Biochemist: The target is a cyclic-phosphate processing Receiver domain-containing protein from unclassified Deltaproteobacteria: MLSQLDAMPGGCVFDDFNSQEEQPSILALEDEDYRIGVFEEMFAPHTVVATDFVPEFLKLAERGSWRLILMDHDLSTEADAITGVDASIYLADPEGAAFAASSHTPIVVHSLNLPAAGEMLKCLWTWEGPLIRVPFHRLPEYGSWLMSLIG

The starting design is a 92-residue minibinder: RRFSDKNVEAKIIRRPGSKELIIRVSQLDVSDDGDEAILQVNLFFPEDADGETIKSALTDKTGVYFSPNLDFAEARTAAEKIAAKAILAALA

How does it sit?

Structural biologist: The structures and effects I describe are computed predictions and may not reflect real binding. Residues I number above 100 are the target's; the rest are the binder's. A binder strand pairs with a target strand, I38 and Q40 making backbone hydrogen bonds with R133 and L131. Between them, L39 rests against I132 and W145. D29 forms a salt bridge with R138, and the loop from Y65 to P68 meets the helix bearing Y142 and W145.

Biochemist: That's our baseline until a trial improves on it. F44 touches W127 and E128, and F66's backbone bonds to W145. Rate F44Y with F66V as positive, negative, or null for affinity.

Structural biologist: Null, most likely. Y44 hydrogen-bonds to E128's backbone, but V66 only grazes W145 and Y65 loses its packing. Gains and losses may cancel.

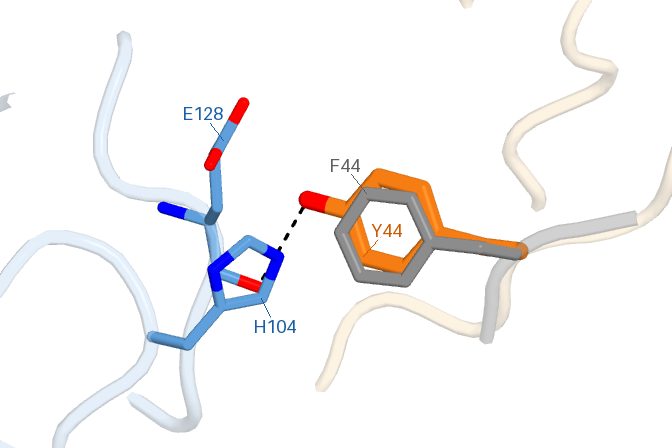
F44Y near H104 and E128, with the old binder laid onto the new pose; old side chains are gray, new ones orange and target residues blue. These views use one predicted model apiece and draw its polar contacts as dashes; the text follows the consensus of the predictions, so the two can differ.

Biochemist: S31 lies against R138, while S67 just brushes Y142. Would S31N with S67L hurt how this binder sticks?

Structural biologist: No, it should help, actually, and this becomes the baseline. N31 still meets R138, and L67 reaches Y142 and W145. Covering those rings with leucine plausibly helps, though neither change is isolated.

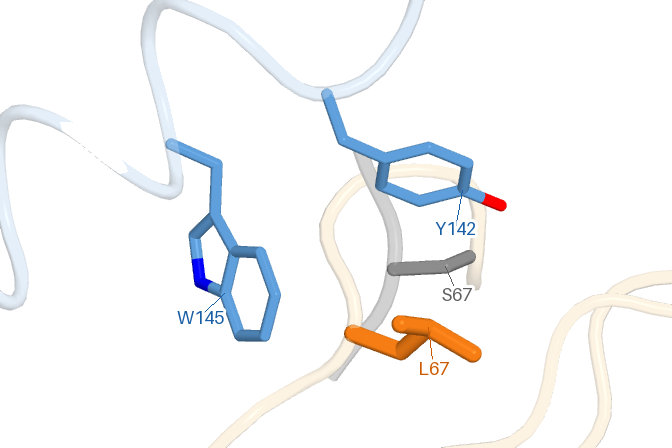
S67L beside Y142 and W145.

Biochemist: D29 pairs with R138, and F44 now spans T126 to E128. Does the D29N, F44L variant show enhanced affinity over the baseline?

Structural biologist: No, predicted affinity is diminished. N29 hydrogen-bonds to R138 and Y142 but lacks the charge for a salt bridge, and L44 has no lasting contact. Either loss could matter.

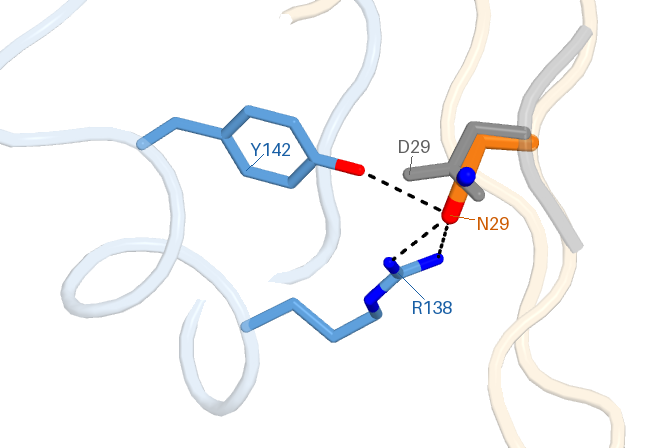
D29N beside R138 and Y142.

Biochemist: R15 leans on W125, and N69 skims R138, E141 and Y142. If we introduce R15I and N69Y, should we expect improvement?

Structural biologist: No, expect a decline. I15 still touches W125, and Y69 settles against Y142, so the contacts don't explain it.

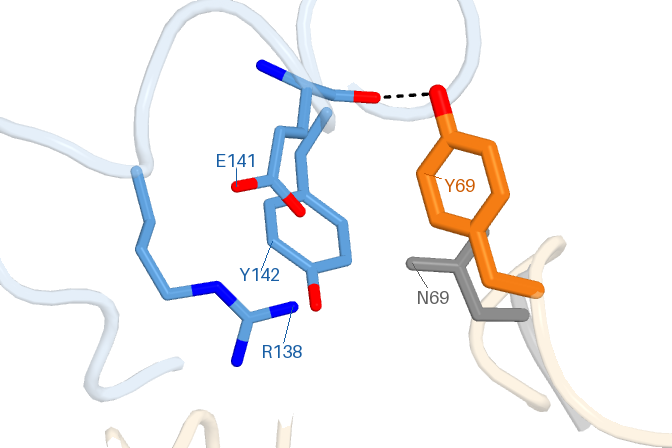
N69Y near R138, E141 and Y142.

Biochemist: With R15 back against W125, and E36 salt-bridged to R133, how would you rate R15Y plus E36D?

Structural biologist: Negative, most likely. Y15 keeps W125, but the salt bridge goes, probably because aspartate is too short. F44 also loses W127.

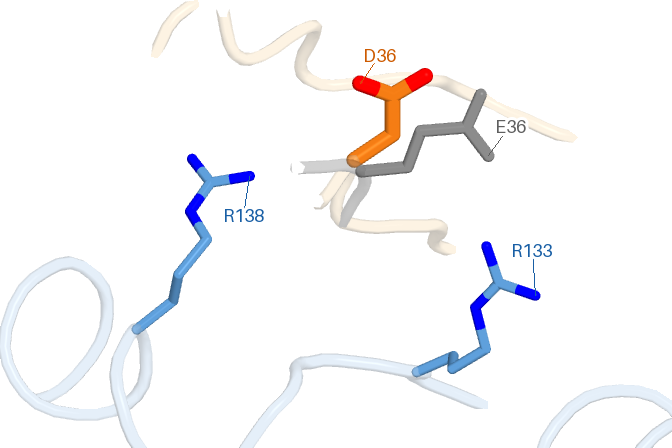
E36D near R133 and R138.

Biochemist: L39 contacts I132 and W145, and F44 covers T126 to E128. Would L39Q with F44L hurt?

Structural biologist: Yes, it's predicted to hurt badly, and the binder can't be placed reliably. The earlier F44L variant suffers less, so I suspect the polar glutamine in a hydrophobic site.

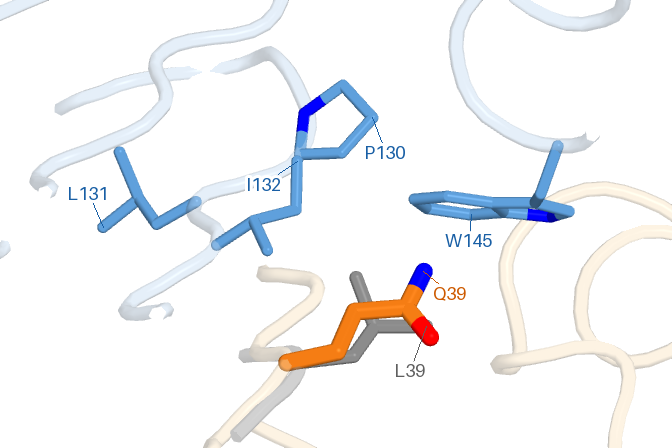
L39Q among P130, L131, I132 and W145.

Biochemist: N42 hydrogen-bonds to the backbones of L124, W125 and W127, and R15 touches W125. Does R15M with N42L enhance affinity?

Structural biologist: No, it's expected to diminish. M15 retains W125 and L42 meets T126, but leucine's side chain cannot make those hydrogen bonds, a likely cost. I22 and F44 lose packing too.

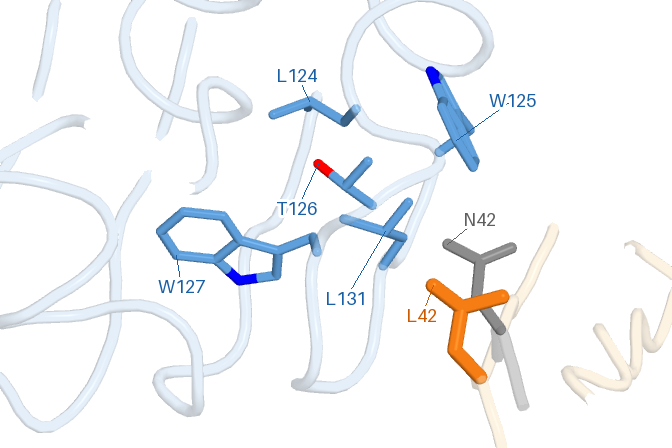
N42L near L124, W125, T126, W127 and L131.

Biochemist: I22 touches W125, while D29 engages R138 and Y142. Should I22F with D29E improve the binder?

Structural biologist: No, expect no meaningful change, so the baseline stays. F22 still meets W125, and E29 keeps the R138 salt bridge and Y142 hydrogen bond, apparently doing much the same job.

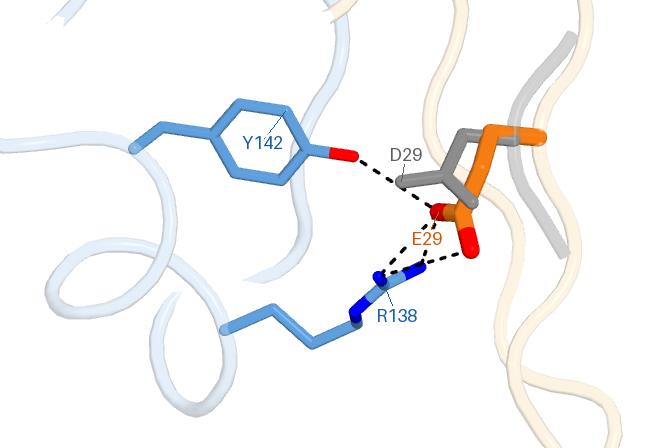
D29E beside R138 and Y142.

Biochemist: I22 touches W125, and the backbones of Q40 and F66 bond to L131 and W145 respectively. Rate I22T, Q40F and F66T together.

Structural biologist: Positive, most likely, and all three carry forward. T22 lets go of W125, but both backbone bonds survive, F40 nestles against L121 and L131, and R24 gains hydrogen bonds to the L121 and L124 backbones. Burying those leucines under a ring may drive the gain, though the changes come together.

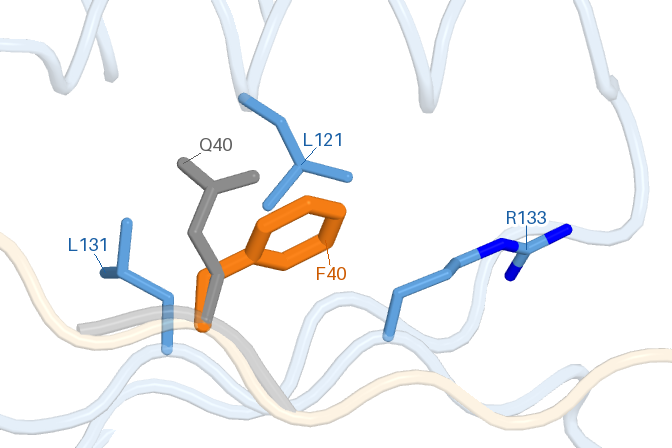
Q40F near L121, L131 and R133.

Biochemist: D29 still holds R138 and Y142, and N31 rests on R138. Would D29E with N31M hurt?

Structural biologist: No, it should help, giving a new baseline. M31 lies across R138 and Y142, E29 keeps its Y142 hydrogen bond, and D32 and D35 take over pairing with R138. Methionine's flexible, nonpolar reach may suit that rearrangement.

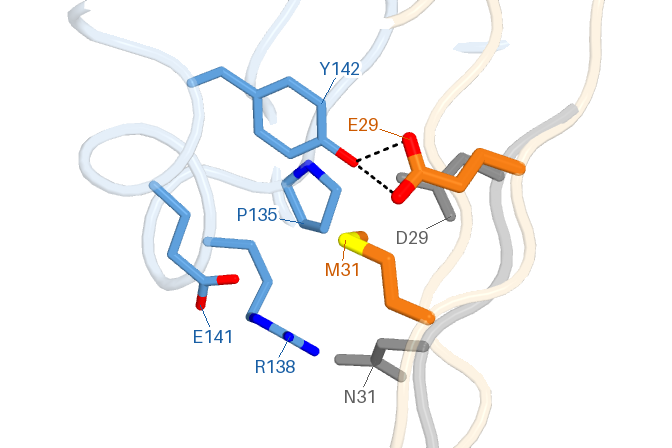
D29E and N31M near P135, R138, E141 and Y142.

Biochemist: M31 spans R138 and Y142, and L39 sits on I132. Does the M31N, L39T variant show enhanced affinity?

Structural biologist: No, greatly diminished, by prediction. N31 doesn't reach Y142, and D32's salt bridge disappears. T39 still touches I132, but being smaller and more polar, it probably fills the site poorly.

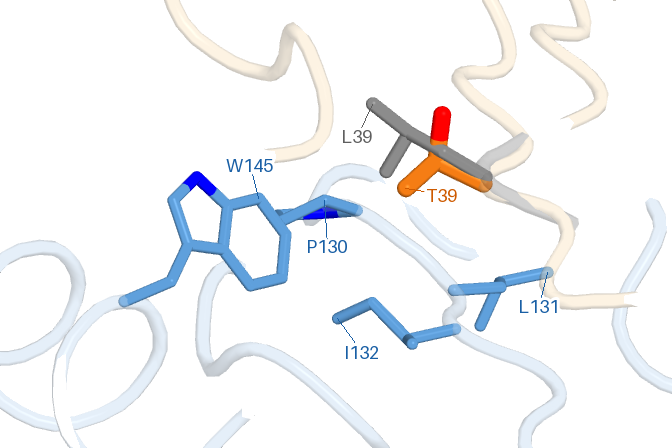
L39T among P130, L131, I132 and W145.

Biochemist: D35 contacts P135, H137 and R138, while N69 hardly reaches Y142. If we introduce D35E and N69R, should the binder improve?

Structural biologist: No, expect little difference, and neither is kept. R69 gains a salt bridge with E141 and a hydrogen bond to Y142, but approaches positively charged R138. E35 retains only the H137 hydrogen bond. It looks like an even trade.

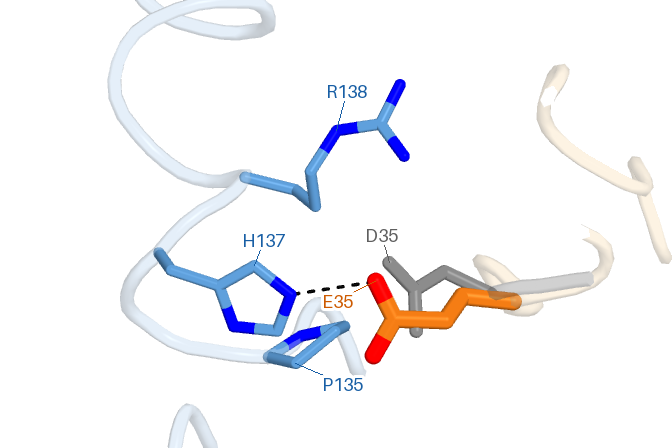
D35E beside P135, H137 and R138.

Biochemist: P16 has no consistent target contact, and T66's backbone bonds to W145. Positive, negative, or null for P16D with T66E?

Structural biologist: Strongly negative, most likely. No dependable pose emerges, so contacts can't explain it. Losing proline's rigidity or adding charge might unsettle these binder loops.

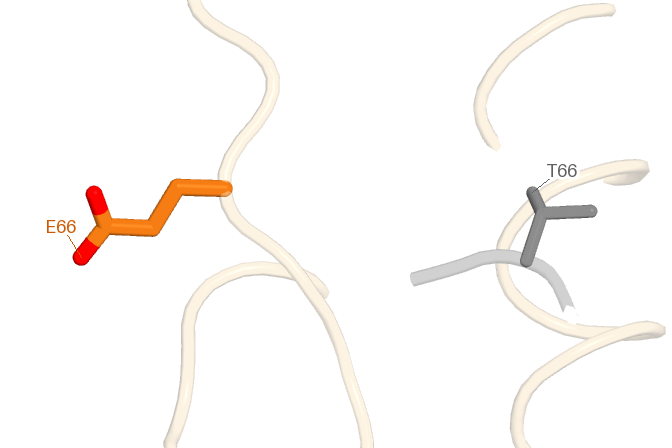
T66E, with the variant laid onto the earlier design's pose and no target residue close enough to draw.

Biochemist: D32 pairs with R138, L39 touches I132, and P68 meets Y142 and W145. Would D32Y, L39F and P68L hurt?

Structural biologist: Yes, they're predicted to hurt a lot. F39 reaches I132, Y142 and W145, but Y32 and L68 both disengage. Those losses, or crowding by phenylalanine, could outweigh the extra packing.

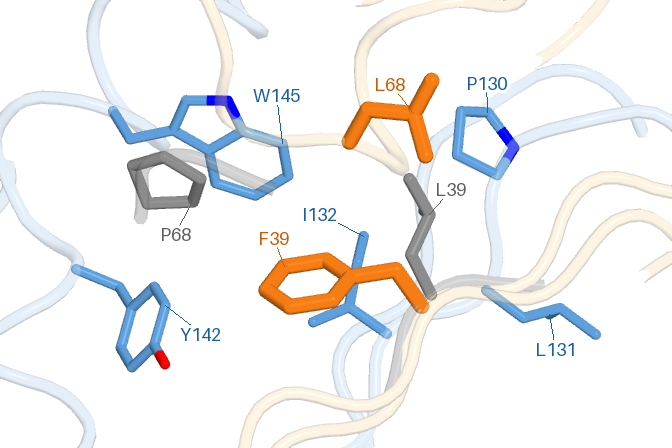
L39F and P68L near P130, L131, I132, Y142 and W145.

Biochemist: M31 covers R138 and Y142, A37 touches Y142, and L67 touches W145. Do M31Q, A37L and L67Y enhance affinity?

Structural biologist: No, modelled affinity falls sharply, and the binder's placement becomes uncertain. Larger side chains at 37 and 67 may not fit against the target helix, but I can't separate the changes.

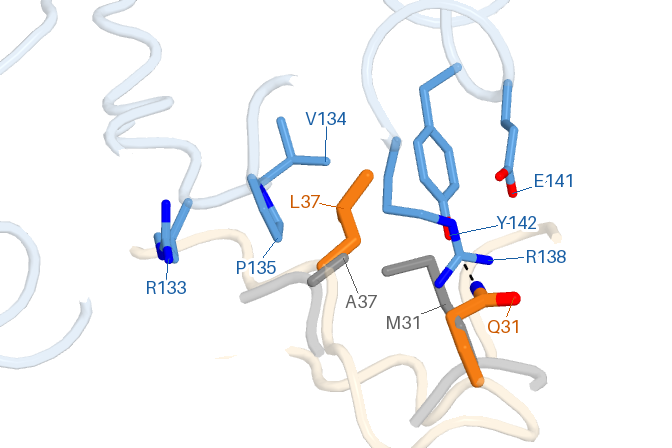
A37L and M31Q near R133, V134, P135, R138, E141 and Y142.

Biochemist: F40 lies against L121 and L131, and M31 against R138 and Y142. Should we expect improvement from M31N with F40Q?

Structural biologist: No, expect a decline. Q40 keeps L131 but loses L121, N31 loses Y142, and R24's hydrogen bonds vanish. E29 replaces D32 in pairing with R138. Reduced nonpolar packing is a plausible cause. The drop is milder than for M31N with L39T, which suggests L39 matters especially.

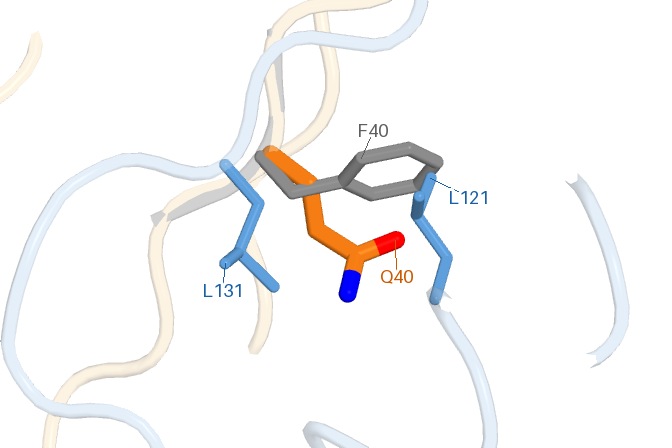
F40Q beside L121 and L131.

Biochemist: Which design comes out best overall?

Structural biologist: The one carrying I22T, D29E, S31M, Q40F, F66T and S67L, predicted to be far better than the start, with a confidently modelled interface: RRFSDKNVEAKIIRRPGSKELTIRVSQLEVMDDGDEAILFVNLFFPEDADGETIKSALTDKTGVYTLPNLDFAEARTAAEKIAAKAILAALA

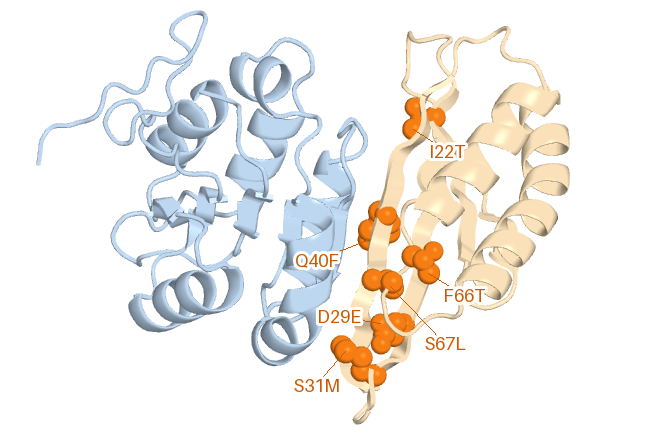
The final complex, with the target pale blue, the binder pale orange and side chains that differ from the start as orange spheres.

Biochemist: So what does this target want from a binder?

Structural biologist: The predictions favor strand pairing through binder positions 38 and 40, surrounded by fitted hydrophobic groups: leucine at 39 on I132, phenylalanine at 40 on L121 and L131, and M31, a small A37, L67 and P68 along Y142 and W145. They favor acidic side chains around R138, glutamate's reach at 36 for R133, and asparagine at 42 with an aromatic at 44 for the W125 loop. Variants replacing R15 all fare worse, though each has another change.

Because changes come in groups, single positions remain inferences. Still, the predictions argue against polar residues at 39, extra bulk at 37 or 39, and trading hydrogen bonds or salt bridges for hydrophobic contact alone.